# Swapping side chains on a nanobody against a RelE/ParE family toxin

The target was a type II toxin-antitoxin system RelE/ParE family toxin from Polaromonas sp.

Target sequence: MAGIKPALHSPQASVDIENTIDYYLVEAPHMVEHFVDALENAIAHIQRSPGTGSPRYAVELNIPGLQFWTLANFPFSLFYMEHDDHLWVVRLVHMSRDIPPSLQAGVV

Starting nanobody, numbered sequentially along the chain: QVQLVESGGGLVQVGGSLRLSCVVSGSTIDRNLMGWYRQAPGKRREMVADIMYNGGAYYAGSVKGRFTISRDNAKKTSYLQMNNVKPEDTGVYYCRLLDPPPYWGQGTQVTVSS

Predicted complex (target, then binder):
Amino acid sequence: MAGIKPALHSPQASVDIENTIDYYLVEAPHMVEHFVDALENAIAHIQRSPGTGSPRYAVELNIPGLQFWTLANFPFSLFYMEHDDHLWVVRLVHMSRDIPPSLQAGVV
Amino acid sequence: QVQLVESGGGLVQVGGSLRLSCVVSGSTIDRNLMGWYRQAPGKRREMVADIMYNGGAYYAGSVKGRFTISRDNAKKTSYLQMNNVKPEDTGVYYCRLLDPPPYWGQGTQVTVSS
């Protein structure tokens, strides 16, 4: 009972993850295991240390409490919010792209 | 805008060596997966080597032990060292950023002469 909150995924975050895995399955199948490991490690990190994410986009997008954590060795960030009893994984976003307008839709 | 520029191609004798370089410009992302692909006449492009941001490298079976991929993250550059080249290594070599969306270089010709 270390106070670790479960991580729950928005529907859009689940689609982001699936699309990224599907992309690597076609384009670089040897990378899929590495991507899944990096994703799982990032989720474990935000569960243990939810306050360590970057709040860089919270003000710009007017989403109080929005944070992100970047996957090791991959150019993707998990966007998440800490709620009272869980972490809400909002999106998985490619670092070199503009933050999608639909990010706000995944917040609730 | 992201551009990938290959250099170092040319004519090389069977058993010889050649080093290809790829410089990435216009990208602010430094955790990208970089790779080299090649296309022989009349064939589809095939993967030659990929390299992760941390230096983890992966090779096609046909080049393993002969080619080495490396990267300099500060210079946004990948290198393909081609040793003990064979006639079947002839083709156009393309550098690629493999993470979505992918970007391709224009290619550099490598010709292995017997």

Every structure here was modelled and every verdict on binding is a prediction from those models, not a measurement.

## 1. Pro100Tyr

Pro100, in the binder's CDR3, lay against the target's Tyr23 and Phe76, its backbone hydrogen-bonded to His94. Predicted affinity after Pro100Tyr stood above that of the starting design, making this the incumbent.

Tyr100 packed against Tyr23, His94 and Arg97, and its backbone bond moved to Arg97. The broad ring probably suited these flat side chains, although neighbouring binder contacts also rearranged.

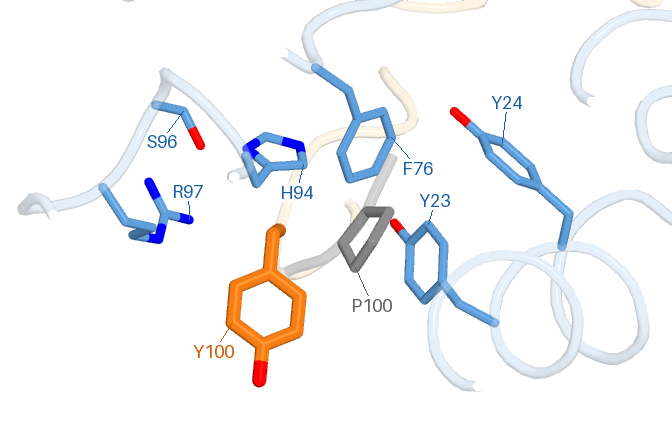
Pro100Tyr near Tyr23, His94 and Arg97, with the old side chain gray, the new one orange and target residues blue. These views use one predicted model apiece and draw its polar contacts as dashes; some don't hold up in repeat predictions, and the text doesn't count them.

## 2. Arg31His and Met52Phe

Arg31 in CDR1 rested on the target's Thr70, Phe74 and Pro75 and hydrogen-bonded to the Leu71 backbone. Met52 in CDR2 touched the target's Met31, His34 and Phe74. The pair was predicted to be strongly unfavorable.

No reliable binding arrangement emerged. Two rigid rings may have fitted poorly where flexible chains had been, but neither could be blamed individually.

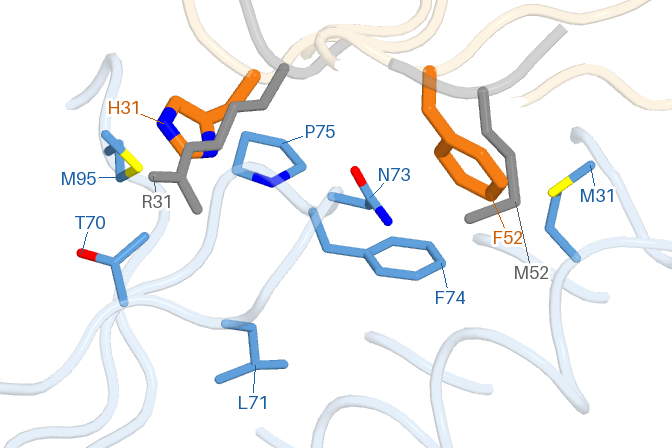
Arg31His and Met52Phe around the target's Met31, Phe74 and Pro75.

## 3. Arg31Val and Tyr53Asn

Arg31, lying along the target's Thr70–Pro75 stretch, was swapped together with CDR2's Tyr53, which only grazed Asn73. The variant came out as affinity-preserving in the prediction, and the incumbent stayed.

Val31 lost the Leu71 bond but packed on Asn73, Phe74 and Pro75, while Asn53 remained peripheral. A small hydrophobic group seemed sufficient at 31. The binder's Met52 also lost touch with His34.

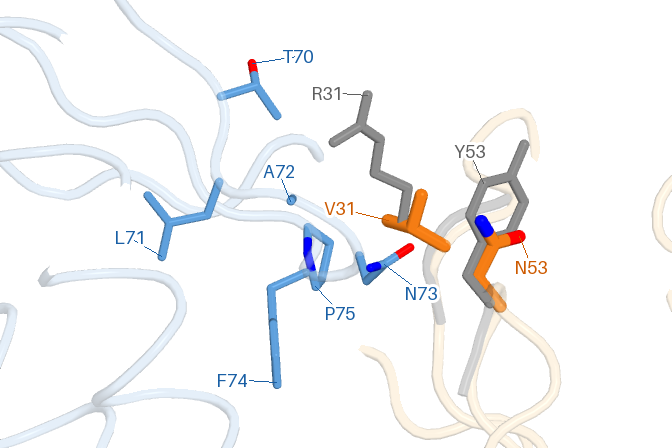
Arg31Val and Tyr53Asn beside the target's Asn73, Phe74 and Pro75.

## 4. Met52Leu

The binder's Met52 spanned the target's Met31, His34 and Phe74. With leucine there, it was expected to grip more loosely than the incumbent.

Leu52 kept Met31 and Phe74 but missed His34. That contact had vanished harmlessly in design 3, so the likelier cause was a branched side chain fitting less well than slender methionine.

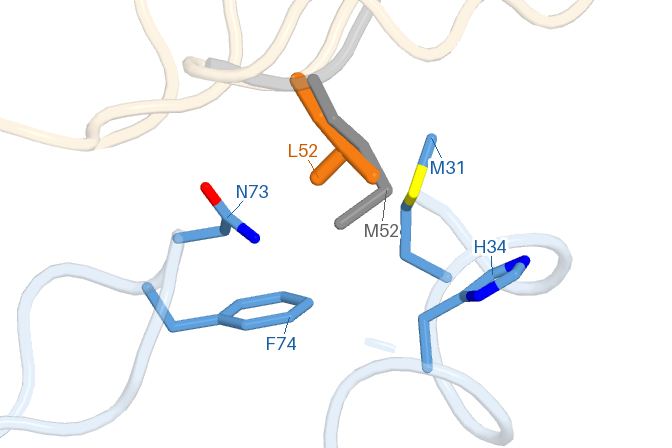
Met52Leu among the target's Met31, His34 and Phe74.

## 5. Tyr53Phe

The binder's Tyr53 only brushed the target's Asn73. Removing its hydroxyl yielded a binder predicted to be equivalent to the incumbent, which was retained.

Phe53 settled against Asn73 without evident benefit, suggesting that this edge position contributed little.

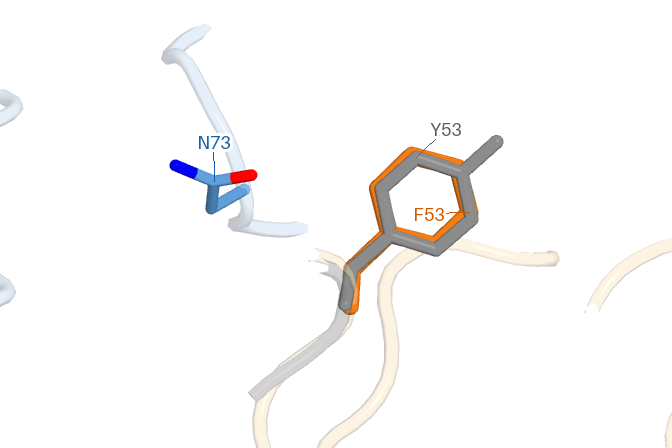
Tyr53Phe next to the target's Asn73.

## 6. Leu33His

Leu33 in CDR1 packed against the target's Met31. Computed affinity after Leu33His fell far below the incumbent's.

His33 left Met31, touching Phe74 and hydrogen-bonding to the Asn73 backbone instead. The binder's Asn54 also bonded to Asn73, while Met52 lost His34. The new bonds apparently could not repay putting a polar ring into a hydrophobic patch.

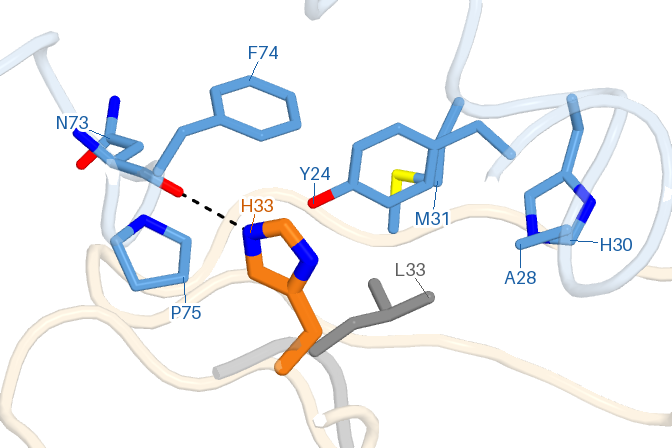
Leu33His near the target's Met31, Asn73 and Phe74.

## 7. Tyr58Asp and Asp99Thr

Tyr58 in CDR2 packed on the target's His30 and His34 and hydrogen-bonded to the latter. Asp99 in CDR3 bonded to Ser96 and, through its backbone, to Tyr23. Together the swaps were predicted to be unfavorable.

Asp58 reached only His30, and Thr99 kept only the backbone bond. Either loss could have mattered, and new contacts from the binder's Met47 and Met52 did not compensate.

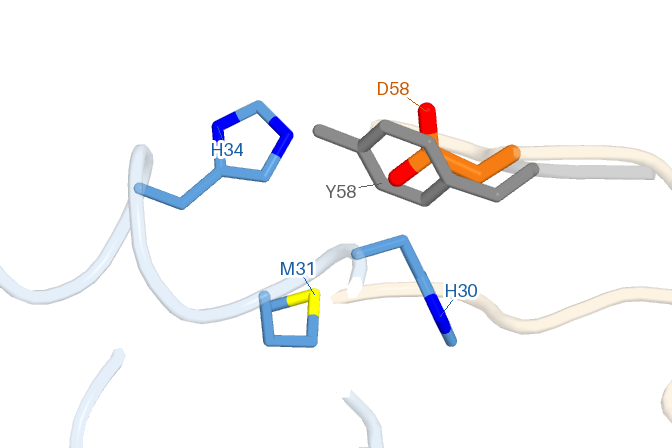
Tyr58Asp beside the target's His30, Met31 and His34.

## 8. Tyr58Arg

Tyr58, the binder's ring against the target's His30 and His34, was now swapped alone. The model classed the variant as affinity-lowering.

Arg58 packed on and hydrogen-bonded to His30 but abandoned His34. The binder's Asp50 stopped packing on His30, and Met52 on Phe74. Neither charge at 58 had engaged both histidines, hinting that the ring mattered.

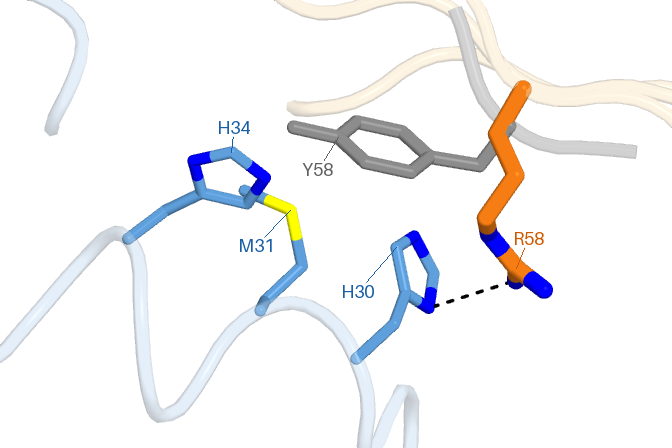
Tyr58Arg facing the target's His30, Met31 and His34.

## 9. Arg96Ile

Arg96 in CDR3 formed a salt bridge with the target's Glu27 and hydrogen-bonded to its backbone. With isoleucine there, the expected grip was far looser than the incumbent's.

The model could not place the binder with confidence. Isoleucine can make neither interaction, so an electrostatic anchor had probably been removed.

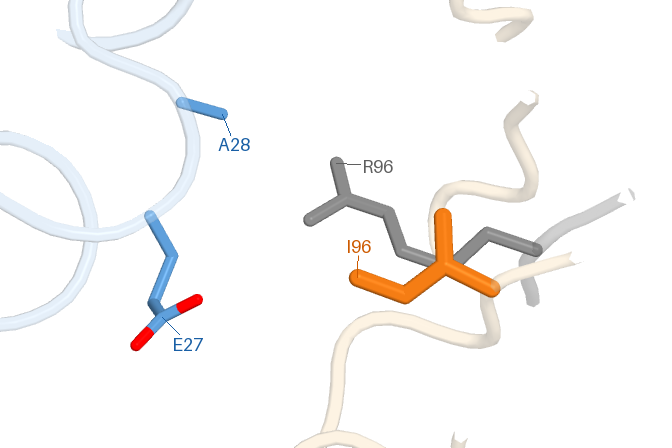
Arg96Ile by the target's Glu27 and Ala28.

## 10. Arg96Lys and Tyr103Ile

The binder's Arg96 held the target's Glu27 by both side chain and backbone, while Tyr103 in CDR3 had no consistent target contact. These swaps yielded a binder predicted to be looser than the incumbent.

Lys96 kept both interactions, Ile103 stayed clear, and the binder's Pro102 gained contact with Glu27. The contacts did not explain the drop. Lysine may hold a carboxylate less well, or Tyr103 may have supported the loop.

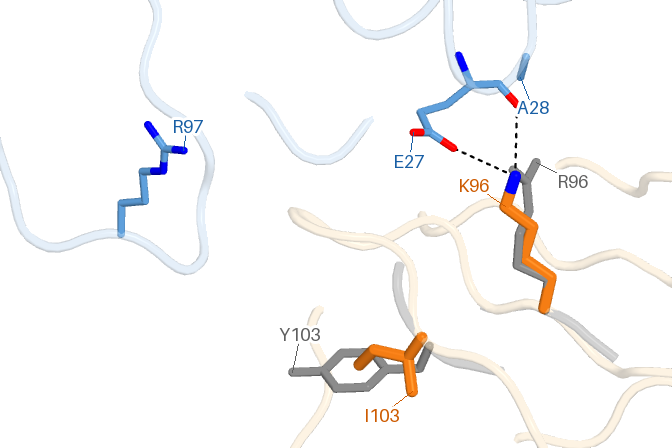
Arg96Lys and Tyr103Ile, with the target's Glu27, Ala28 and Arg97.

## 11. Asn32Arg and Tyr58Phe

Asn32 in CDR1 scarcely reached the target's Pro75, and Tyr58 sat on His30 and His34, hydrogen-bonded to the latter. Modelled affinity after both swaps stood above the incumbent's, and both were carried forward.

Arg32 packed on Pro75, and Phe58 covered His30, Met31 and His34 despite having no hydroxyl. The binder's Met52 and Asn54 gained contacts with Asn73, while Ile29 left Ser96. Fuller packing probably helped, but the credit could not be divided.

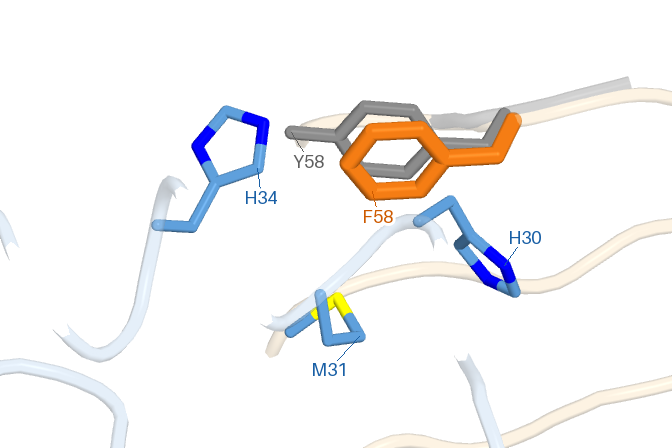
Tyr58Phe against the target's His30, Met31 and His34.

## 12. Leu98Phe and Tyr100Asn

In CDR3, Leu98 nestled against the target's Tyr23, Tyr24 and Glu27, and Tyr100 against Tyr23, His94 and Arg97. The predicted effect of swapping both was strongly unfavorable.

Phe98 touched only Ala28, and Asn100 hardly met Tyr23 or Arg97. One residue was plausibly too bulky and the other too small, stripping away much of the loop's packing.

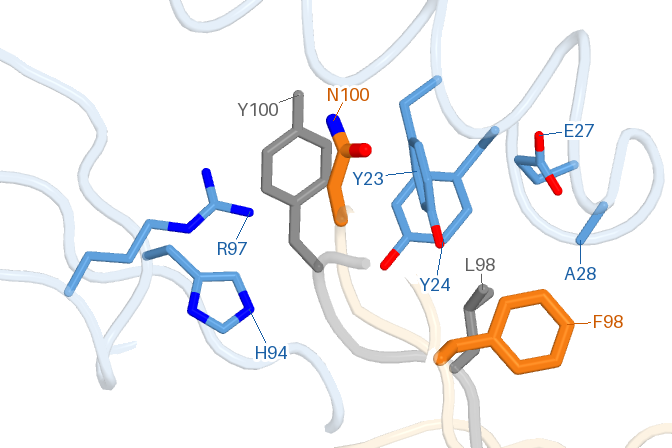
Leu98Phe and Tyr100Asn near the target's Tyr23, Tyr24, Ala28 and Arg97.

## 13. Arg32Asn and Leu98Lys

The binder's Arg32 lay on the target's Pro75, and Leu98 on Tyr23, Tyr24 and Glu27. This variant was predicted to be sharply affinity-lowering.

No trustworthy complex was obtained. Earlier designs had docked with Asn32, so suspicion fell on the charge introduced at the snug position 98, though that swap was never tested alone.

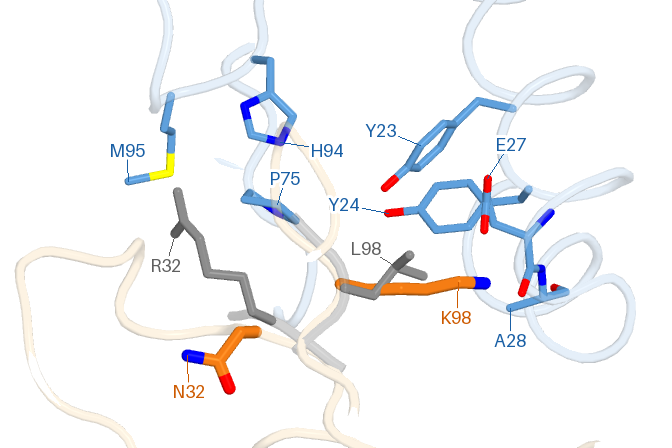
Leu98Lys and Arg32Asn laid onto the earlier design's pose, near the target's Tyr23, Tyr24, Glu27 and Pro75.

## 14. Asp99His

The binder's Asp99 hydrogen-bonded to the target's His94 and, through its backbone, to Tyr23. Once it became histidine, the binder was expected to grip far more loosely than the incumbent.

Its placement became uncertain. The smaller threonine had still docked in design 7, so the ring's bulk may have added to the cost of losing the carboxylate.

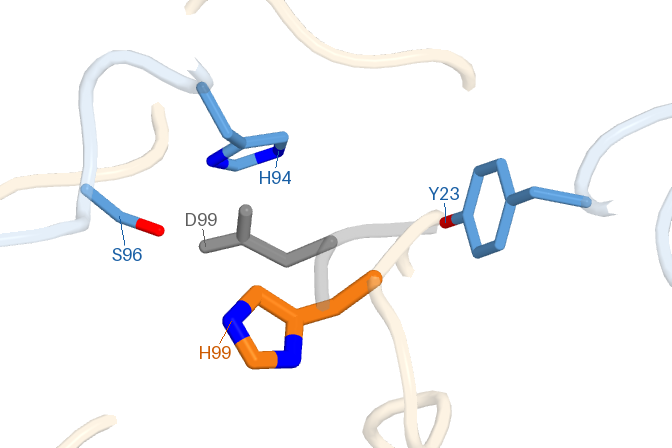
Asp99His laid onto the earlier design's pose, by the target's Tyr23, His94 and Ser96.

## 15. Phe58Leu

The binder's Phe58 covered the target's His30, Met31 and His34. Phe58Leu yielded a much looser binder than the incumbent in the prediction.

The model found no dependable docking. Together with the aspartate and arginine results, this suggested that the helix wanted a flat aromatic face, and that hydrophobicity alone was insufficient.

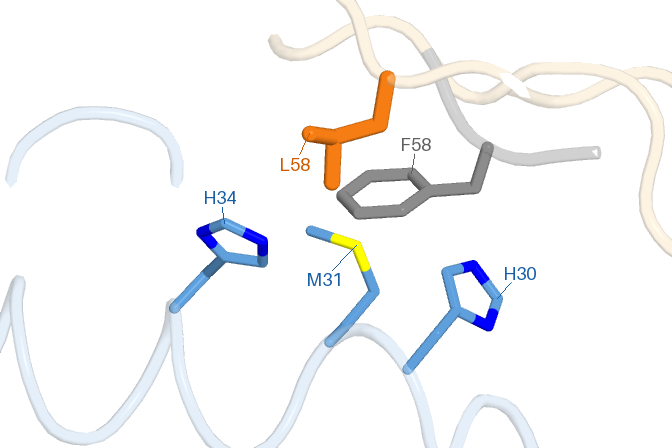
Phe58Leu opposite the target's His30, Met31 and His34.

## 16. Pro101Arg

Pro101 in CDR3 made no lasting contact with the target. Predicted affinity after Pro101Arg stood above the incumbent's, and the swap was kept.

Arg101 hydrogen-bonded to Tyr23 through its backbone. The binder's Arg32 gained a bond to Ser96, and Tyr100 a backbone bond to His94, while Asp99 released His94 and Tyr100 left Tyr23. The gain probably came from replacing proline, which restricts the backbone and lacks an amide hydrogen, rather than from the new charge.

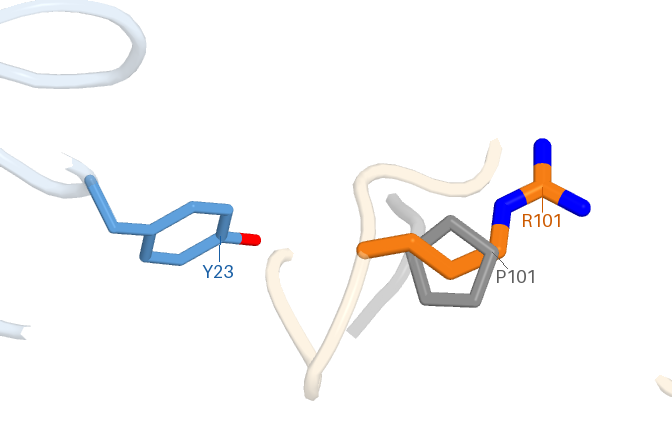
Pro101Arg beside the target's Tyr23.

## What the predictions favored

The best design carried Asn32Arg, Tyr58Phe, Pro100Tyr and Pro101Arg. It had a confidently modelled interface and was predicted to bind far better than the start.

Final sequence: QVQLVESGGGLVQVGGSLRLSCVVSGSTIDRRLMGWYRQAPGKRREMVADIMYNGGAFYAGSVKGRFTISRDNAKKTSYLQMNNVKPEDTGVYYCRLLDYRPYWGQGTQVTVSS

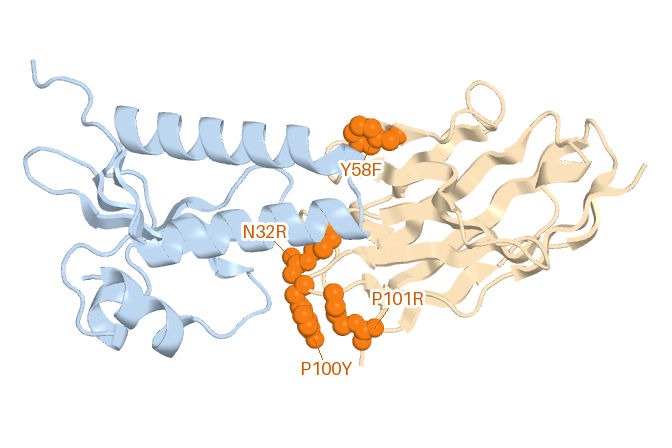
The final complex, with the target pale blue, the binder pale orange and side chains that differ from the start as orange spheres.

Against the target's His30, Met31 and His34, the predictions favored an aromatic ring at binder position 58, with Leu33 and flexible Met52 packing on Met31 nearby. In CDR3 they favored Arg96 paired with Glu27, Leu98 against Tyr23 and Tyr24, a small polar Asp99, Tyr100 on His94 and Arg97, and arginine over proline at 101. Arg32 on Pro75 belonged to the best design, though its own contribution was not isolated. Position 53 was permissive, and 31 accepted valine.

The models argued against non-aromatic residues at 58, histidine at 33 or 99, leucine at 52 and loss of the positive charge at 96. Bulk or charge at 98 also looked risky, on the evidence of paired swaps only.